# Editing a helical minibinder against a CENP-V/GFA domain protein

The target was a CENP-V/GFA domain-containing protein, and the sequence used may represent just one of its domains.

Target sequence: MIKGRCECGAVAFEVENVRDTVTVCHCSQCRRTSGHLWASTHAPFDQLTFLNDEGLRWYASSDHAKRGFCTHCGSSLFYRMNDEAGIGIAAGCLDDTSTLHISKHIFVADKGDYYPLPDDAEIIENS

The starting binder, a 78-residue minibinder: GMSPFERRMLAVIRRLERALRRLERALRRQERAVAQGRGSGREQRRLRRRLRLLRIDLAFIKHWLEDAQAWLQRQLQQ

The predicted pose of the binder on its target:
Amino acid sequence: MIKGRCECGAVAFEVENVRDTVTVCHCSQCRRTSGHLWASTHAPFDQLTFLNDEGLRWYASSDHAKRGFCTHCGSSLFYRMNDEAGIGIAAGCLDDTSTLHISKHIFVADKGDYYPLPDDAEIIENS
Amino acid sequence: GMSPFERRMLAVIRRLERALRRLERALRRQERAVAQGRGSGREQRRLRRRLRLLRIDLAFIKHWLEDAQAWLQRQLQQ
């Protein structure tokens, strides 16, 4: 069990069985919603319990998915499929990340021009 | 056999597989819509944006599915 929260605490949660891998997405949507890139792990949705969801708002990012953020502090926290099969969780919002590691970079063809190519994990250009 | 937790993870994998098949069908439809679209430049930009977003959604679901399958396989081999 790992706890997480937005910066201000208006969204706080616990998650069981979070994966130990972090995927770093460089696509334009991830960059715009987070301000750089979006580094996330994932879990089955039924393994996430909200301790506080007062600040939680969902943005329908596509016909099939939505992104969760805090309305008070703006933290980009979640990516969720509409079918509730799983949930992506911002690694930077977890209190204890000692068991996590970056395993791959996805959509690297869309990365911002202001930072170098990553060299710490597998690079996937267009997916 | 499988523990109650492992059975729950198998159910999650099945839901991810169904979601993946739905997204793959949606992808094929969106690819056809982009290929057949003859409308304004605005409509073409809208169709291509929908295709790009769908590819992003597919990538996340594929990654989650692969990771869940690998986890379950390791548990069953212990």
């Amino acid at each position: 069990m790992i706890k997480g929260r937005c910066e201000c605490g208006a969204v706080a949660f616990e998650v069981e069985n979070v994966r130990d891998t972090v995927t770093v997405c460089h696509c334009s949507q991830c960059r715009r919603t987070s301000g750089h890139l979006w580094a996330s792990t994932h879990a089955p949705f039924d393994q996430l319990t909200f301790l506080n969801d007062e600040g939680l708002r969902w943005y329908a990012s596509s016909d099939h998915a939505k992104r969760g953020f805090c309305t008070h502090c703006g933290s980009s926290l979640f990516y969720r499929m509409n079918d509730e099969a799983g949930i992506g969780i911002a690694a930077g919002c977890l209190d204890d990340t000692s068991t996590l590691h970056i395993s791959k970079h996805i959509f690297v063809a869309d990365k911002g021009d202001y930072y170098p190519l990553p060299d710490d994990a597998e690079i996937i250009e267009n997916s | 056999g499988m523990s109650p937790f492992e059975r729950r993870m198998l159910a999650v994998i099945r839901r991810l597989e169904r979601a993946l098949r739905r997204l793959e069908r949606a992808l094929r439809r969106q690819e056809r819509a982009v290929a057949q679209g003859r409308g304004s430049g605005r409509e073409q930009r809208r169709l291509r944006r929908r295709l790009r977003l769908l590819r992003i959604d597919l990538a996340f679901i594929k990654h989650w599915l692969e990771d869940a399958q690998a986890w379950l396989q390791r548990q069953l081999q212990q």

The site on the target spanned strands carrying W38, H42, Y79, M81 and I106, bordered by loops carrying R19, H64, F107 and the stretch from D83 to A85. The binder met it with two helices, the second making most of the contacts.

Each step applied one or two edits to the parent sequence, meaning the best design up to that point. Every structure described here, and every gain, loss or lack of change, was a computational estimate rather than a measurement.

Step 1. A59I enlarged a second-helix alanine that lay against target F107 and S127. The binder bearing A59I was predicted to engage the target less tightly than the parent sequence did, and the edit was dropped. Isoleucine kept both neighbours and reached target I106, but binder D67 lost its hydrogen bond to target H42, and binder W64 left target G86. The beta-branched side chain may have nudged the helix out of place.

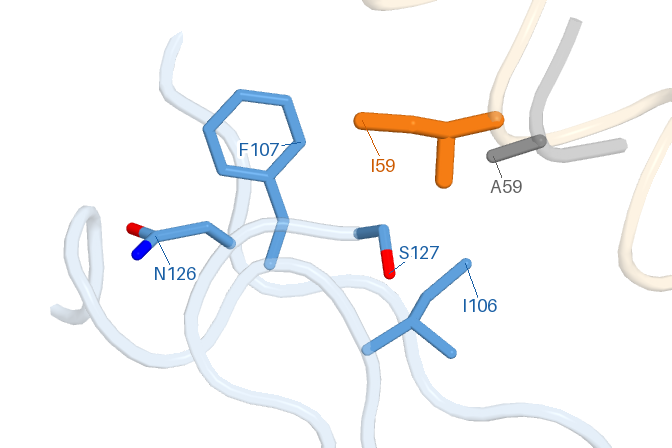
A59I is shown near target I106, F107, N126 and S127, with the old side chain in gray, the new one in orange and target residues in blue. Each close-up shows one of several predicted models, with close polar atoms joined by dashes; some don't hold up in repeat predictions, and the text doesn't count them.

Step 2. K62E reversed the charge of a second-helix lysine that had no lasting contact with the target. Following K62E, the binder was computed to bind about as strongly as before, so the parent sequence stood. Glutamate found no partner either, which probably explained the tolerance, although some contacts changed elsewhere.

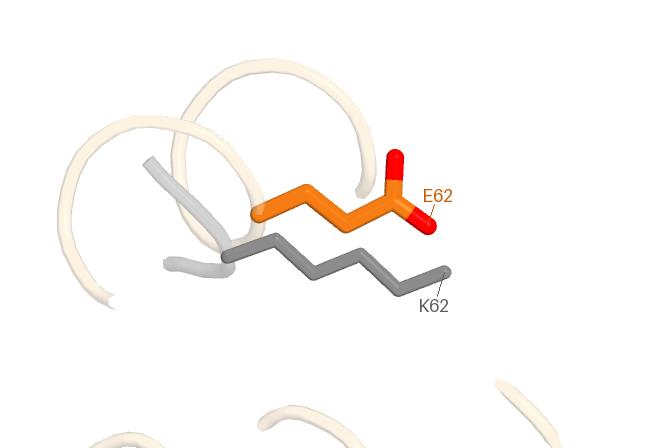
K62E is shown with no target residue near enough to be drawn.

Step 3. W64R replaced a second-helix tryptophan that rested on target H42, Y79, G86, I87 and G88. In a word, the prediction for W64R was neutral, and the edit was not kept. Arginine still lay against target H42 and Y79 and added a salt bridge to target E84. That charge pair may have made up for the lost ring packing.

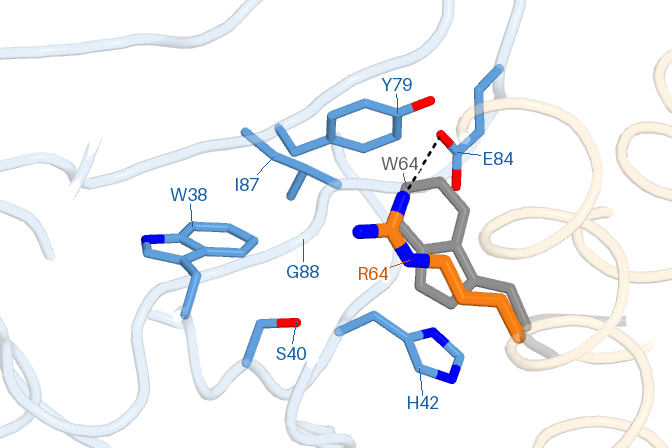
W64R is shown among target W38, S40, H42, Y79, E84, I87 and G88.

Step 4. L54R and F60M changed the second helix, where L54 touched target H64 and F60 sat against target C25, C30, W38 and Y79. The binder bearing both was modelled as engaging the target less tightly than the parent sequence, and was set aside. Arginine kept target H64 and formed a salt bridge with target D63, whereas methionine retained only target Y79. Removing the ring from its hydrophobic cluster was the likelier cause, though neither edit was tested alone.

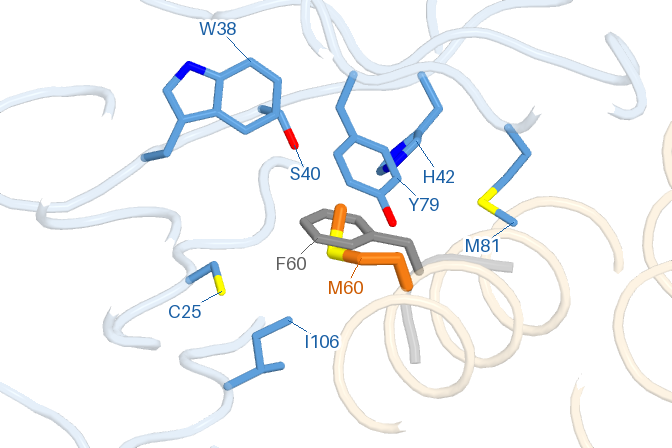
F60M is shown with target residues including C25, W38, Y79 and I106.

Step 5. M9L exchanged a first-helix methionine that leaned on target P44. Following M9L, the binder was expected to bind about as strongly as before, and methionine stayed. Leucine made no persistent target contact, suggesting that the contact with target P44 had been worth little in this pose.

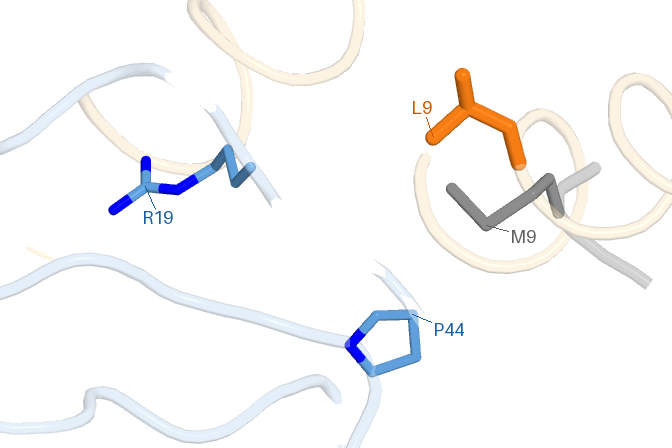
M9L is shown near target R19 and P44.

Step 6. L54S and I56D made two second-helix positions polar: L54 had touched target H64, and I56 target C27 and F107. The computed effect could be summed up as neutral, and neither edit was carried forward. Serine hydrogen-bonded to target H64, while aspartate kept only target F107. The new bond, together with added first-helix packing around target P44 and Q47, may have offset the lost hydrophobic contact.

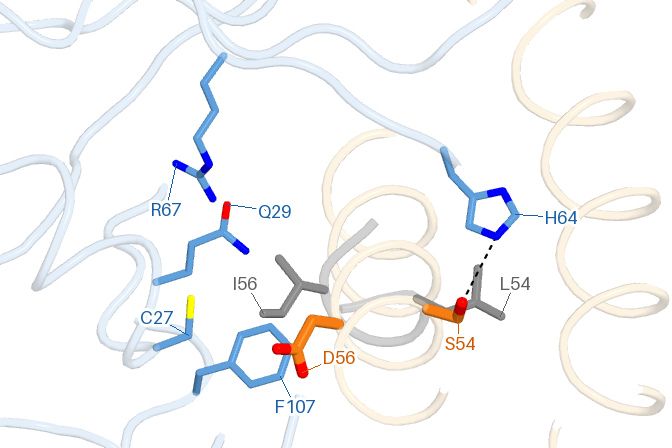
I56D and L54S are shown with target C27, Q29, H64, R67 and F107.

Step 7. L23F and D57N altered both helices. Binder L23 lay against target H64, while binder D57 hydrogen-bonded to target S62 and Y79 and touched target M81. The binder bearing the pair was predicted to hold the target less tightly than the parent sequence, which was retained. Phenylalanine added contact with target M81, but asparagine lost the bond to target S62. A carboxylate plausibly accepted bonds from both hydroxyls better than an amide could, although L23F may have contributed.

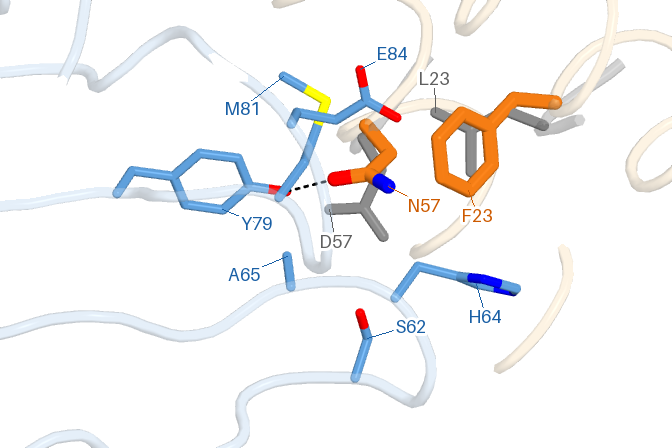
D57N and L23F are shown beside target residues including S62, H64, Y79 and M81.

Step 8. A19G removed a first-helix methyl group that only grazed target D83. Following A19G, modelled binding was about as strong as before, and the edit was left behind. Glycine was equally marginal, and binder R15 gained a hydrogen bond to the backbone of target D83. The methyl group apparently contributed little.

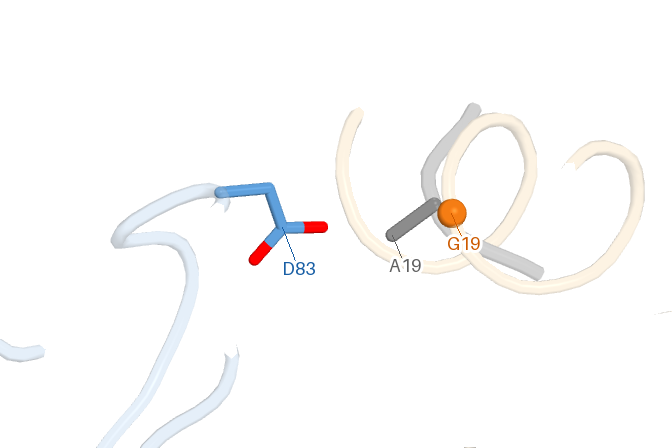
A19G is shown next to target D83.

Step 9. A59W and A68D replaced two second-helix alanines, of which A59 touched target F107 and S127 and A68 had no regular partner. In a word, the prediction was better, and this variant became the parent sequence. Tryptophan covered target I106, F107 and I124, and aspartate formed a salt bridge with target R19. The binder also repositioned, moving its F5 from target N17 to target P44, A85 and G86. A flat ring may have suited the hydrophobic patch where isoleucine had not, but the salt bridge or the new pose could equally have supplied the gain.

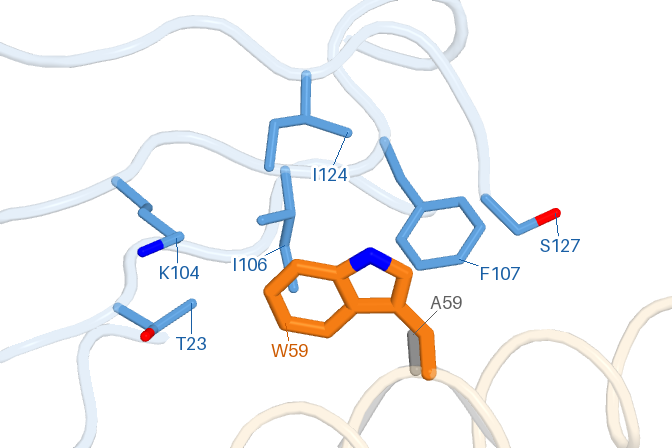
A59W is shown with target T23, K104, I106, F107, I124 and S127.

Step 10. L16F and D57A edited a first-helix leucine, now against target H64, and the aspartate bonded to target S62 and Y79. The binder bearing them was computed to engage the target far less tightly than the parent sequence, and both were discarded. Phenylalanine touched target H64 and M81. Alanine lay against target Y79 and M81 but made neither hydrogen bond, and farther along the helix, binder D67 and D68 lost their bonds to target T21 and R19. Together with step 7, this pointed to D57 as a polar anchor, though each step also introduced a phenylalanine.

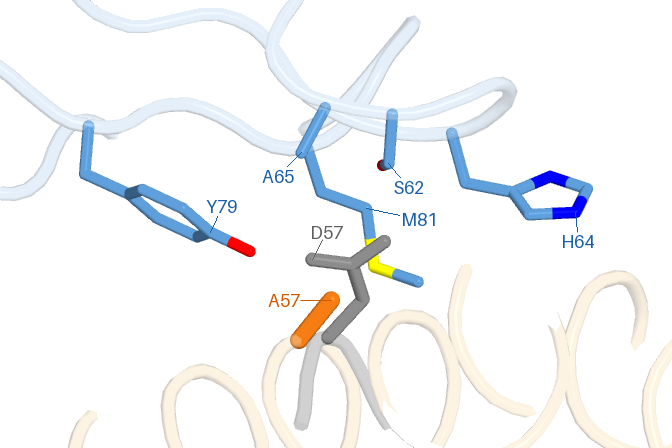
D57A is shown among target S62, H64, A65, Y79 and M81.

Step 11. M9E put an acid in place of the first-helix methionine, which in this pose just brushed target E84. Following M9E, the binder was predicted to bind more strongly, and the edit joined the parent sequence. Glutamate lay along target E84 and A85 and hydrogen-bonded to the backbone of target A85 and G86. Binder R8 and R15 also gained bonds to the backbone of target D83 and N82, respectively. Backbone NH groups are good partners for a carboxylate, and this network seemingly outweighed both the like charges brought together and some packing lost by binder W64.

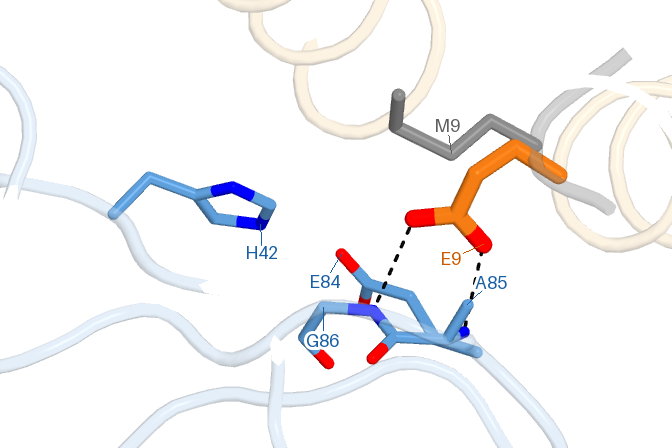
M9E is shown beside target H42, E84, A85 and G86.

Step 12. F5D and L54E introduced acids where binder F5 had rested on target P44, A85 and G86, and binder L54 on target H64. The modelled result was, in short, far worse, and the parent sequence stood. Aspartate made no stable contact, whereas glutamate stayed on target H64 and hydrogen-bonded to it. The pose changed, and binder R8 let go of target D83 and A85. Since position 54 had accepted serine in step 6, losing the F5 ring seemed the likelier cause, though this was not isolated.

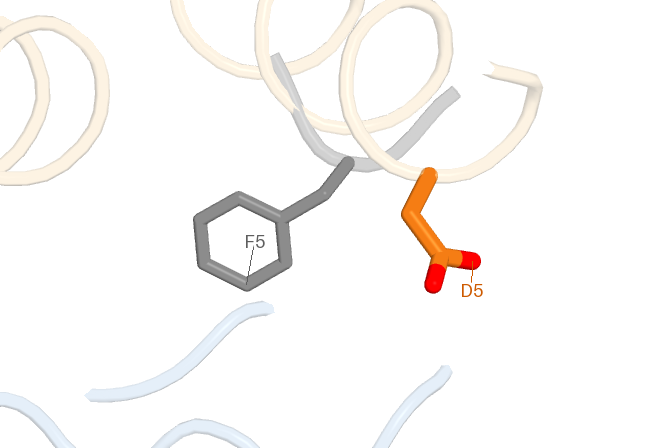
F5D is shown with the old binder overlaid on the new pose and no target residue close enough to draw.

Step 13. L72F enlarged a second-helix leucine with no consistent target contact. The binder bearing L72F was expected to engage the target about as tightly as the parent sequence, and leucine was kept. The ring only skimmed target R19, so it probably lay too far out to add useful packing.

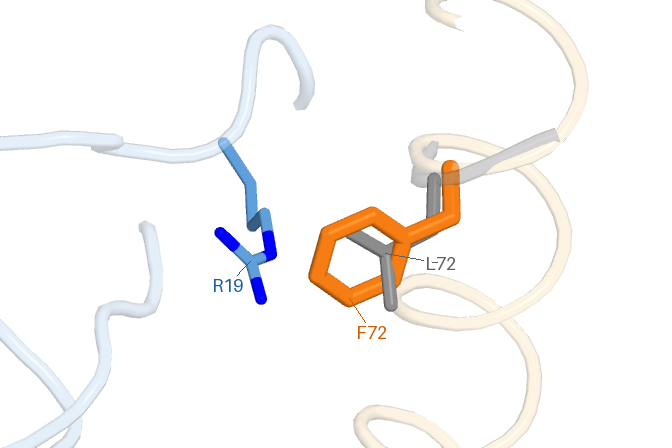
L72F is shown near target R19.

Step 14. I56H and W71Y changed the second helix, where I56 touched target C27 and F107 and W71 lay across target N17 and R19. Following these edits, the binder was computed to bind more weakly, so neither was adopted. Histidine kept both neighbours and added target Y79, while tyrosine held only target R19. The binder shifted, and its F5 left target P44, A85 and G86. That distant loss may have mattered, but the contacts did not reveal which edit caused it.

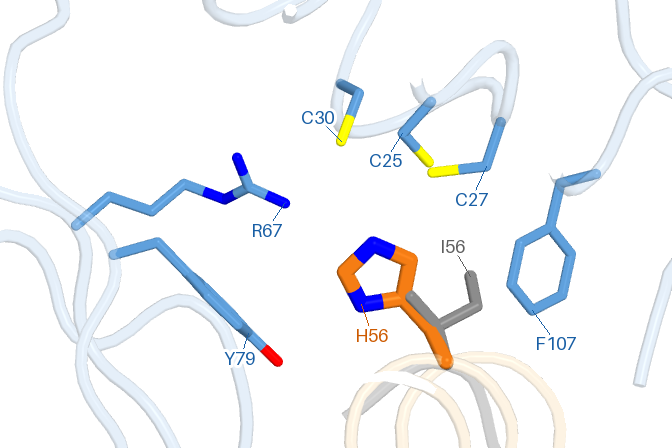
I56H is shown with target C25, C27, C30, R67, Y79 and F107.

Step 15. E9N and V12S edited the first helix, where E9 bonded to the backbone of target A85 and G86 and V12 touched target D83. One word for the predicted effect was worse, and both edits were dropped. The new side chains made only glancing contact with that loop, and binder R15 lost its bond to target N82. Asparagine, shorter and uncharged, probably could not reproduce the glutamate's bonds, although losing the valine may also have counted.

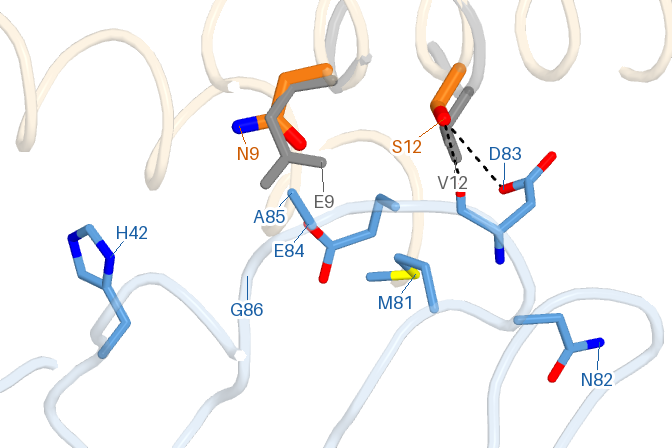
E9N and V12S are shown with target H42 and the target stretch from M81 to G86.

Step 16. W64Q and R74Y replaced a second-helix tryptophan, now seated on target T23, S40, T41 and H42, and an arginine paired with target D20. The binder bearing them was predicted to engage the target far less tightly than the parent sequence, and was rejected. Glutamine contacted only target H42, through packing and a backbone hydrogen bond, and tyrosine found no partner. Binder E9 also lost its hold on target A85. Reduced packing and the broken salt bridge could both have contributed. The neutral W64R edit, made in an earlier pose, cautioned against blaming the loss of tryptophan alone.

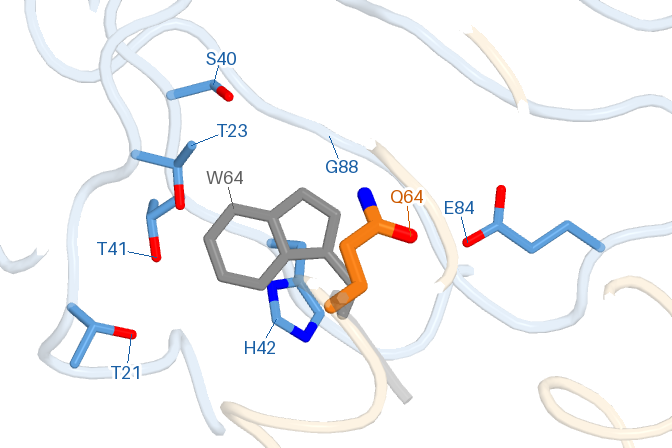
W64Q is shown among target residues including T23, S40, T41 and H42.

The best design overall was the variant from step 11, carrying M9E, A59W and A68D. It ranked far above the starting binder in the predictions, and its interface was modelled with confidence.

Its sequence: GMSPFERRELAVIRRLERALRRLERALRRQERAVAQGRGSGREQRRLRRRLRLLRIDLWFIKHWLEDDQAWLQRQLQQ

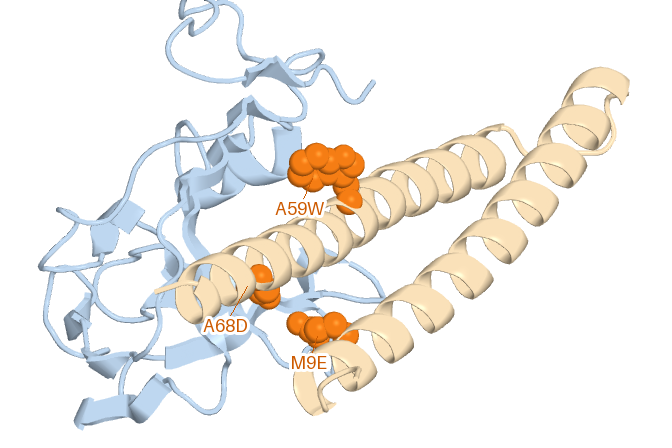
The whole final complex is shown with the target in pale blue, the binder in pale orange and the side chains that differ from the start as orange spheres.

On the binder's second helix, the predictions favored large aromatic side chains interspersed with well-placed polar ones. Binder F60 sat against target C25, W38, Y79 and I106, binder W59 covered target I106, F107 and I124, and binder W64 lay over target T23 and S40 to H42. An aspartate at position 57 linked the hydroxyls of target S62 and Y79. Toward the helix end, binder D68, W71 and R74 matched the target loop bearing N17, R19 and D20 with opposite charges and a broad ring. Most of these preferences were inferred from paired edits.

On the first helix, the predictions favored a phenylalanine at position 5 against target P44, A85 and G86, and a glutamate at position 9 to reach the target backbone nearby, the only gain traced to a single edit. They disfavored isoleucine at position 59, along with variants that gave up the rings of binder F5 or F60, disturbed the hydrogen bonds of binder E9 or D57, or paired I56H with W71Y or W64Q with R74Y. The edits tried at binder positions 19, 62 and 72, on or beyond the rim of the interface, made little predicted difference.